Q: What is the starting design, and how does it sit on its target?

The target, a PilT protein domain protein from Virgisporangium ochraceum: MSVLVLDTSAIVAFTQGSVDVGEPIAEVRDSGGTILVPVVCVVEAARTVDAAMLHLLTEHPACELVPLTGNEWPMAATTTLMLGRLDLATSLMAAASRGGFVLTGEPLAYGALGEDVVISLGA

The starting binder, a nanobody: QVQLVESGGGLVQPGGSLRLSCAASGFLVLIADMYWVRQAPGKGPEWLSHMRAGSSKTKYTDSVKGRFTISRDNAKNTLYLQMNSLKPDDTAVYYCVALFPALGDLLYWGQGTQVTVSS

Folding the sequences together gives this model.
């Protein structure tokens, strides 16, 4: 089953109507897969994006919101230390734990850590 | 807390196979350079194989190339070493080691698992 994680930049691109996000979402949905939306990434996107547009994504039936739970703090801390950003860390954690990929508009932010699991928008 | 726990060692006859597991906690195996290292009695550590952080690229030392296969399962947060065509010279304690390249090459070692290859 396909699993696709939308990080902060992909969420922003979705709210801007990007086909580079819409098409992968449709493909995953059509294959019976899941779109994961990390809550920390939504919070970061909300700093710059209209909440009404974010609700369109978070309430979409193909999307599953992924919280950062209390038990996850050690893994979140180590991953954030490696990436420098908590939102990116939660994206990588979700992809790794579910065997999926991160869709991102800023692949360089993951550096070498993203080689296997990070897909650039429009790639 | 970073922890690495190896398992799957044991006694095996020459020519046999074993699969070692290394369960990681406190970090994603995906974010670290992951190694298998062995230490035979009276010898120094031998760095056998690794997978680079974020990558499926692998490397092996000549003594195990073609016989041993390192792999990573991100969903289980576990590193594996498949060991085939085992020889008495493979007898050693096998350690899982994590190296964090972005953190000044910090190293963490597991407690090791014994592999004994004997008739």
């Amino acid at each position: 089953m396909s699993v696709l994680v939308l990080d902060t930049s992909a969420i922003v691109a979705f709210t801007q109507g990007s086909v580079d996000v819409g098409e992968p979402i449709a493909e995953v949905r059509d294959s019976g897969g899941t779109i994961l939306v990390p809550v920390v990434c939504v919070v970061e996107a909300a700093r710059t994006v209209d909440a009404a547009m974010l609700h369109l994504l978070t309430e979409h039936p193909a999307c599953e919101l992924v919280p950062l739970t209390g038990n996850e703090w050690p893994m979140a801390a180590t991953t954030t230390l490696m990436l420098g950003r908590l939102d990116l860390a939660t994206s990588l954690m979700a992809a790794a734990s579910r065997g999926g990929f991160v869709l991102t508009g800023e692949p360089l932010a993951y550096g070498a850590l993203g080689e296997d699991v990070v897909i650039s928008l429009g790639a | 807390q970073v922890q690495l726990v190896e398992s799957g060692g044991g006694l095996v006859q020459p020519g046999g196979s074993l699969r070692l597991s290394c369960a990681a906690s406190g970090f994603l195996v995906l974010i670290a350079d992951m190694y298998w290292v062995r230490q035979a009695p009276g010898k120094g550590p031998e760095w056998l194989s690794h997978m680079r952080a974020g990558s499926s690229k692998t490397k092996y030392t000549d003594s195990v190339k073609g016989r041993f296969t390192i792999s990573r399962d991100n969903a289980k947060n576990t590193l594996y070493l498949q060991m085939n065509s085992l020889k008495p010279d493979d007898t050693a304690v096998y350690y899982c080691v994590a190296l964090f390249p972005a953190l000044g090459d910090l190293l963490y070692w597991g407690q090791g698992t014994q592999v004994t290859v004997s008739s």

A: All structures and outcomes here come from a structure prediction model, so real binding may differ. Numbering is sequential along each chain, not by an antibody scheme.

In the binder's CDR1 loop, F27, L28, L30 and I31 lie against a largely nonpolar, helical target surface including M75, T78, M82, L92 and M93. In CDR2, G54, S55, S56 and K57 make polar contacts with the target's acidic E115 and D116. From the framework, R72 pairs with target D116, while N74 and A75 meet target A96. CDR3 reaches the target's L81 and M82. Changes are always to the binder, and each trial is compared with the best design so far, the parent sequence.

Q: What happens with A53G, S55D and S56L in CDR2?

A: The variant ranks much lower, with no reliable placement on the target. In the parent, A53 only grazes the target, S55 hydrogen-bonds to target E115, and S56 to target D116. Aspartate probably repels E115, and leucine lacks serine's hydroxyl.

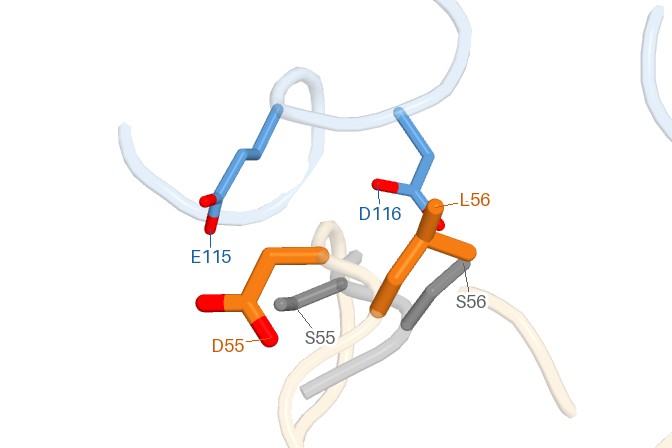
S55D and S56L overlaid on the parent's pose near target E115 and D116, with old side chains gray, new ones orange and target residues blue. Throughout, dashed lines are the polar contacts of just the one model drawn; the text counts only contacts that most of the models share.

Q: And G54D with S56N?

A: This pair also ranks far lower and has no trustworthy pose. G54 bonds backbone to backbone with target D116, so an aspartate there may add both crowding and charge repulsion. Asparagine may not reproduce the bonds of S56.

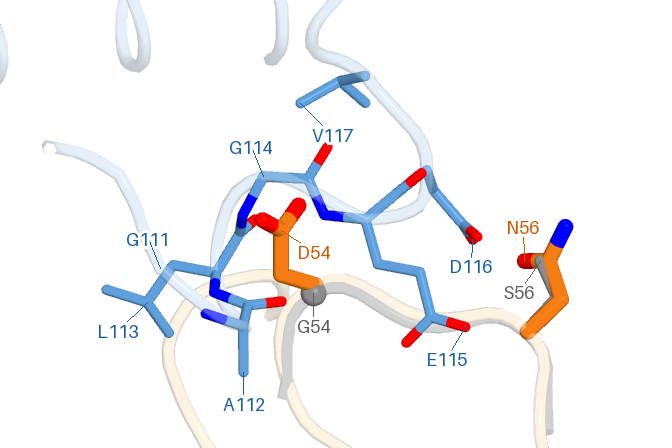
G54D and S56N on the parent's pose, beside target G111 through V117.

Q: What about I31K, P101L and L103D?

A: They rank much lower, and the model cannot place the binder confidently. I31 rests against target T78, T79, M82 and L113, and L103 against L81 and M82; P101 has no steady contact. Putting charges against these mostly greasy surfaces is a likely cost.

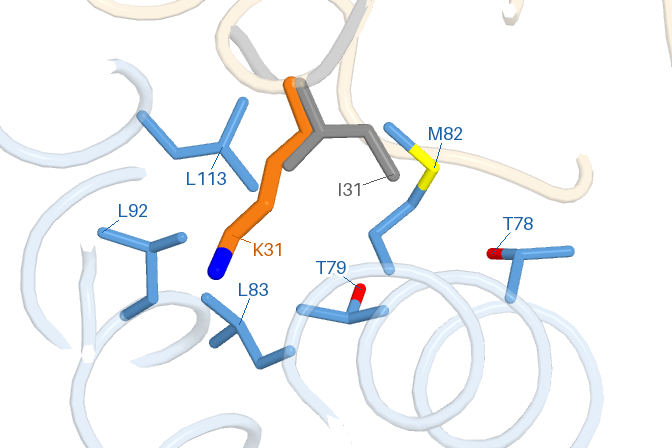
I31K on the parent's pose, among target T78, T79, M82 and L113.

Q: How do R52S and A102K fare?

A: They rank higher and enter the parent sequence. Position 52 has no steady target contact either way. K102 keeps alanine's contact with target M82 and adds a hydrogen bond to its backbone, a plausible use of lysine's long carbon chain and polar tip. Binder S55 now lies against target E115, while I31 loses L113. Neither change can be credited alone.

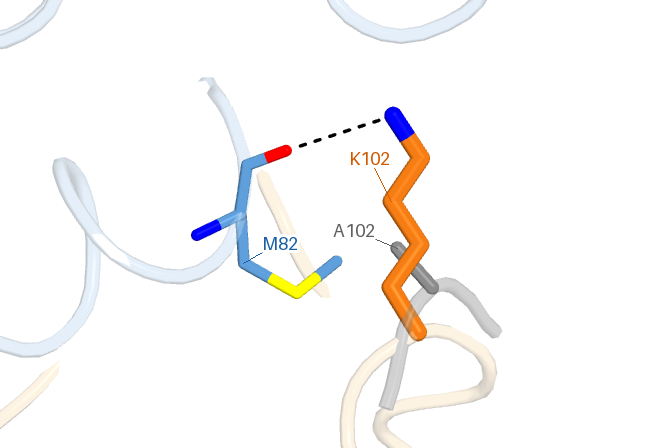
A102K beside target M82.

Q: What follows from G26N and L99G?

A: The design ranks higher, and both are carried forward. N26 retains glycine's backbone hydrogen bond to target T78 and adds contact with P74, which may help. Position 99 makes no steady contact, but nearby P101 gains target M82 as L103 loses its close fit there, so CDR3 may also contribute.

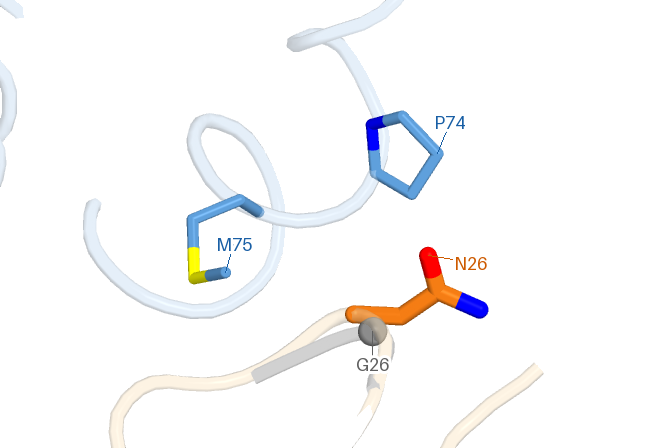
G26N near target P74 and M75.

Q: What do L28I, G54D and L103I do?

A: The ranking falls steeply, with no dependable pose. L28 nestles among target M75, M93 and A96, where isoleucine's earlier branch may fit poorly. Aspartate again lands where G54 bonds to target D116. L103 only brushes target M82, making it a less obvious cause.

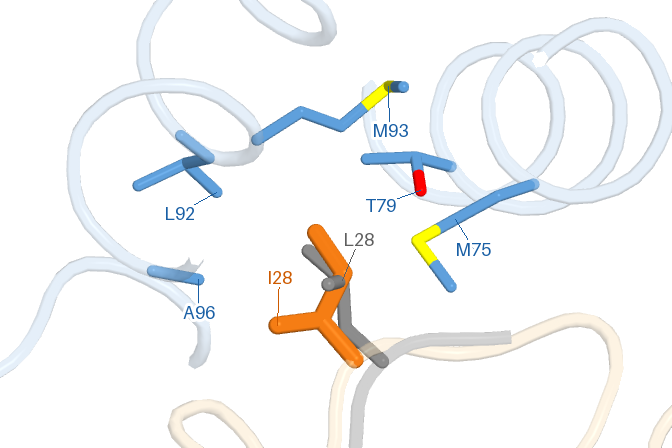
L28I among target M75, M93 and A96.

Q: And G54R with S56Y?

A: These rank far below the parent. R54 touches target A112 in place of the backbone bond to D116, and Y56 merely skims E115, giving up serine's bonds to D116. The binder also loses the K57 salt bridge to target E115 and the L30 contact with V117. Bulk seems to disrupt this loop, even when it brings a complementary charge.

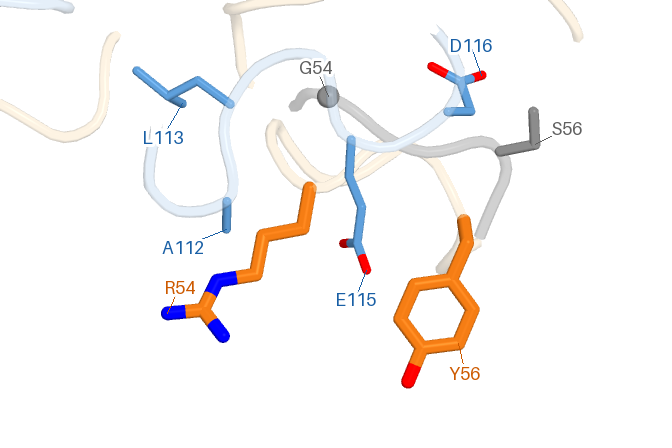
G54R and S56Y near target A112, E115 and D116.

Q: What comes of P101T, L106V and L107K in CDR3?

A: This set ranks higher and joins the parent sequence. T101 touches target M82 more lightly than proline does, K102 loses its hydrogen bond to M82, and positions 106 and 107 have no steady target contact before or after. The contacts do not explain the gain.

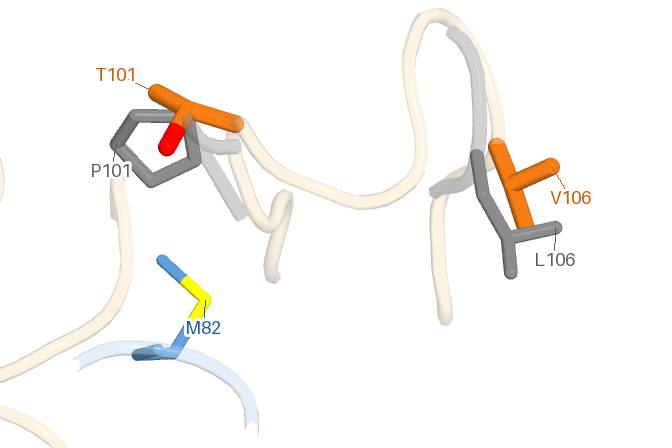
P101T and L106V, with target M82.

Q: How does G54Y with S56K compare?

A: It ranks much lower. Y54 reaches target L83, Y110, A112 and L113, but forfeits the backbone bonds that G54 now makes with both E115 and D116. K56 rests against target D116 without serine's hydrogen bonds, and binder N74 loses target A96. The new contacts apparently cannot replace the polar network.

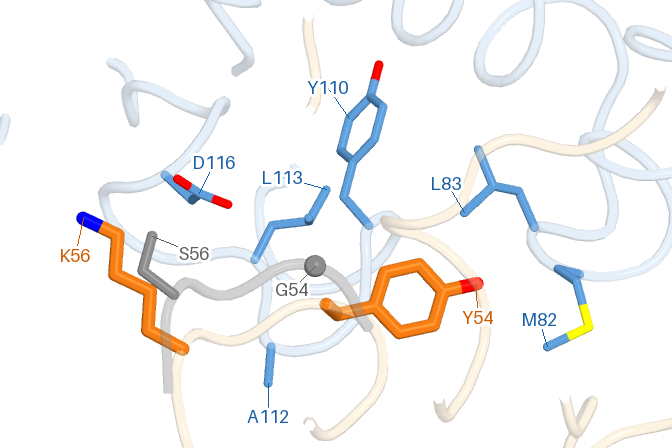
G54Y and S56K with target L83, Y110, A112, L113 and D116.

Q: What about N26H and F100V?

A: The pair ranks lower. H26 keeps asparagine's contact with target P74 and its backbone bond to T78. V100, like phenylalanine, touches target M82, and K102 gains L81. The smaller valine may cover the methionine less well, but the contacts give no clear reason.

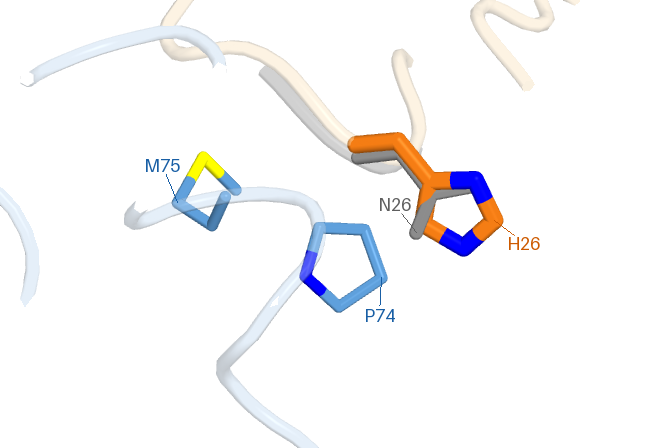
N26H near target P74 and M75.

Q: And F27L, L30V and S56P?

A: They rank far lower, leaving the binder's position uncertain. Smaller side chains may loosen the fit of F27 against target T78 and of L30 against L92 and V117. Proline has neither a hydroxyl nor a backbone NH, so it is poorly equipped to replace the S56 bonds to target D116.

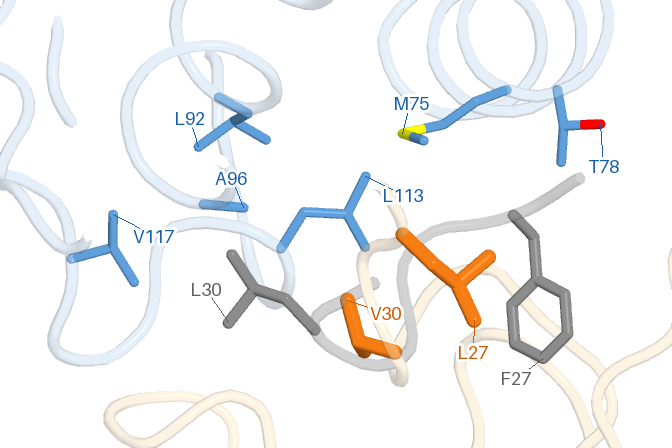
F27L and L30V with target M75, T78, L92 and V117.

Q: What happens with L28A and L30A?

A: The design ranks much lower, and its pose shifts. A28 touches target L92 instead of M75, M93 and A96, while A30 gives up L92 and V117 and just grazes L113. Binder N26 loses target P74 and T78, and F27 moves from T78 to M75. The leucines seem to hold CDR1 in place together.

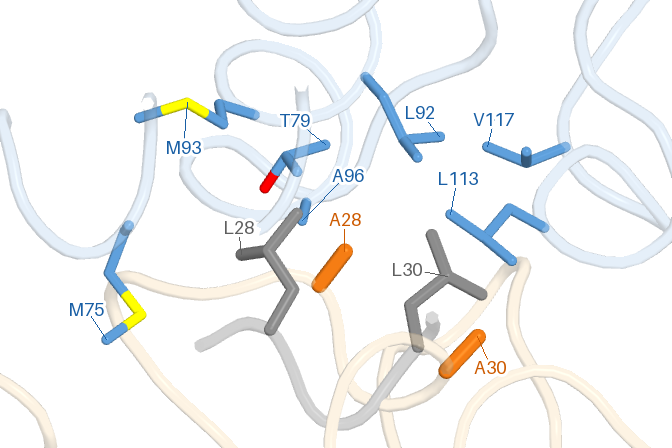
L28A and L30A among target M75, L92, M93, A96 and V117.

Q: How do G54N and L103I rank?

A: Far lower than the parent. I103 makes firmer contact with target L81, but N54 only brushes A112 and E115, without glycine's backbone bonds to E115 and D116. Binder L30 loses target V117, and I31 loses T79. Since asparagine is neutral, the trouble at 54 probably goes beyond charge.

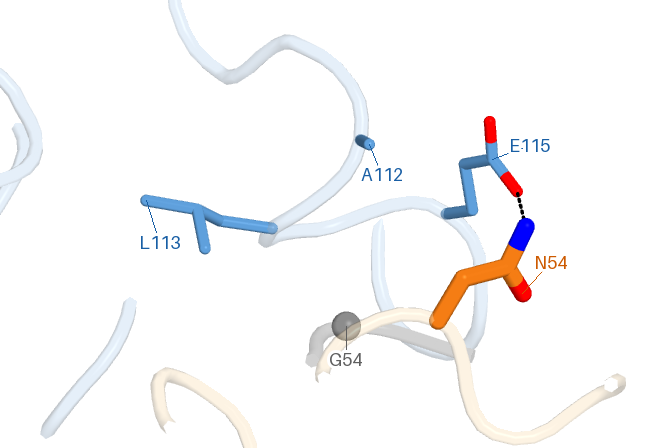
G54N near target A112, L113 and E115.

Q: And G54D paired with T101V?

A: Again the ranking is much lower. D54 leans on target A112 and lacks the backbone bonds to E115 and D116; V101 drops threonine's faint contact with M82. Binder L28 trades target A96 for L92, and L30 loses V117. A side chain at 54 appears to disturb CDR1 as well.

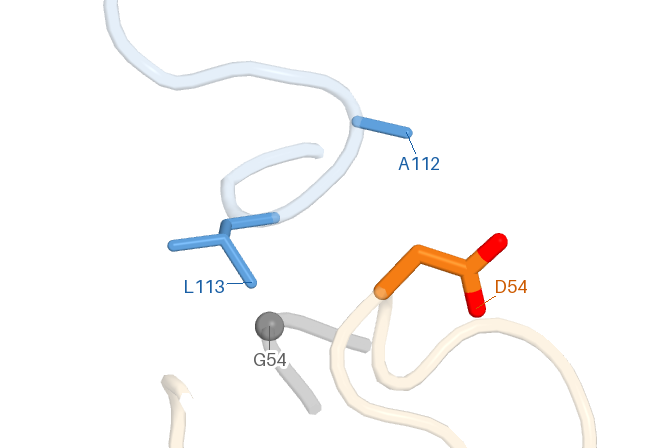
G54D beside target A112 and L113.

Q: What do N26T and F27Y give?

A: A far lower rank, and no convincing pose. N26 meets target P74 and T78, and F27 lies against T78. Threonine's branching may strain the loop, or tyrosine's hydroxyl may lack room; the trial cannot separate the two.

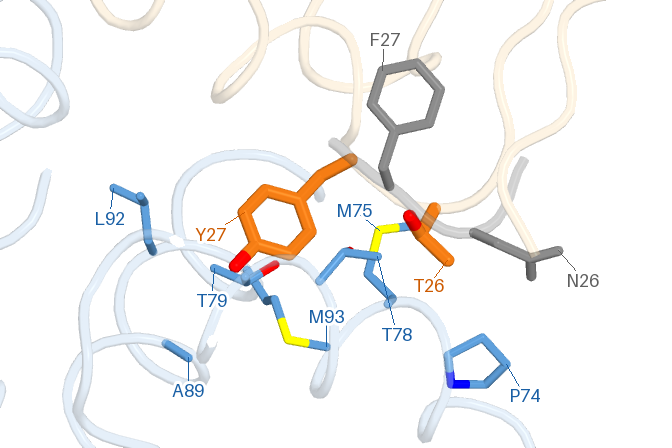
N26T and F27Y on the parent's pose, near target P74, M75 and T78.

Q: What about L28F and T101L?

A: This variant ranks much lower. F28 touches the same target residues as leucine, M75, M93 and A96, and L101 skims M82 as threonine does. The contacts leave the drop unexplained, though the ring may be the wrong shape for this hollow.

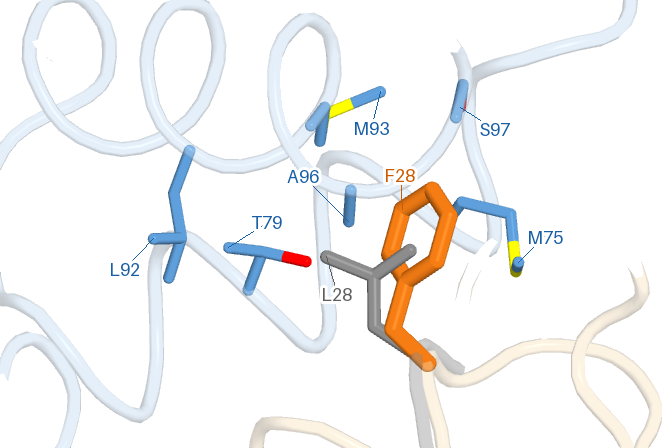
L28F among target M75, M93 and A96.

Q: And F27E with F100H?

A: They rank far lower, with no reliable placement. The parent's phenylalanines cover target T78 and M82, respectively. Glutamate and histidine are more polar and probably costlier to shield from water there.

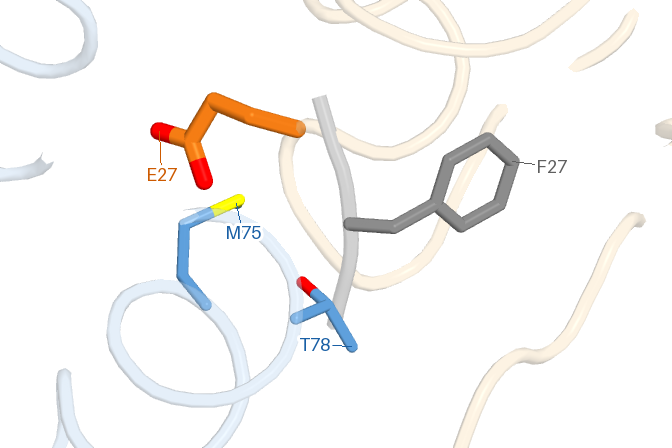
F27E on the parent's pose, near target M75 and T78.

Q: Which design is best overall?

A: The one carrying G26N, R52S, L99G, P101T, A102K, L106V and L107K. It ranks far higher than the start, and its interface is confidently predicted.

Its sequence: QVQLVESGGGLVQPGGSLRLSCAASNFLVLIADMYWVRQAPGKGPEWLSHMSAGSSKTKYTDSVKGRFTISRDNAKNTLYLQMNSLKPDDTAVYYCVAGFTKLGDVKYWGQGTQVTVSS

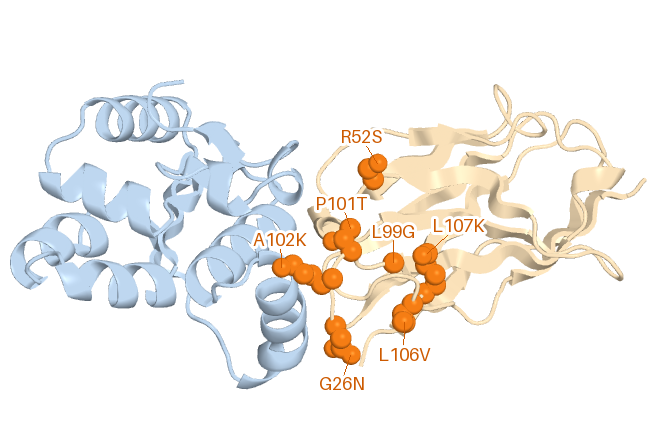
The final complex, with the target pale blue, the binder pale orange and side chains that differ from the start as orange spheres.

Q: What does this target want from a binder?

A: The predictions favor nonpolar side chains of matching shape on its helices: binder F27 against target T78, L28 among M75, M93 and A96, L30 against L92 and V117, and I31 against T79 and M82. At the edges, binder N26 meets target P74 and bonds to T78 through its backbone, while F100 and the long side chain of K102 cover M82.

At the target's acidic E115 and D116, they favor small residues and close hydrogen bonding: G54 for backbone pairing, with serines at 55 and 56. The framework adds the R72 salt bridge to target D116 and the N74 and A75 contacts with A96, though these positions are never varied.

The predictions argue against a side chain at 54, replacing S56, resizing the CDR1 leucines or F27, and putting charge at 27 or 31. Every trial combines changes, so these are patterns rather than isolated effects, and the repeated results at 54 and 56 give the strongest support.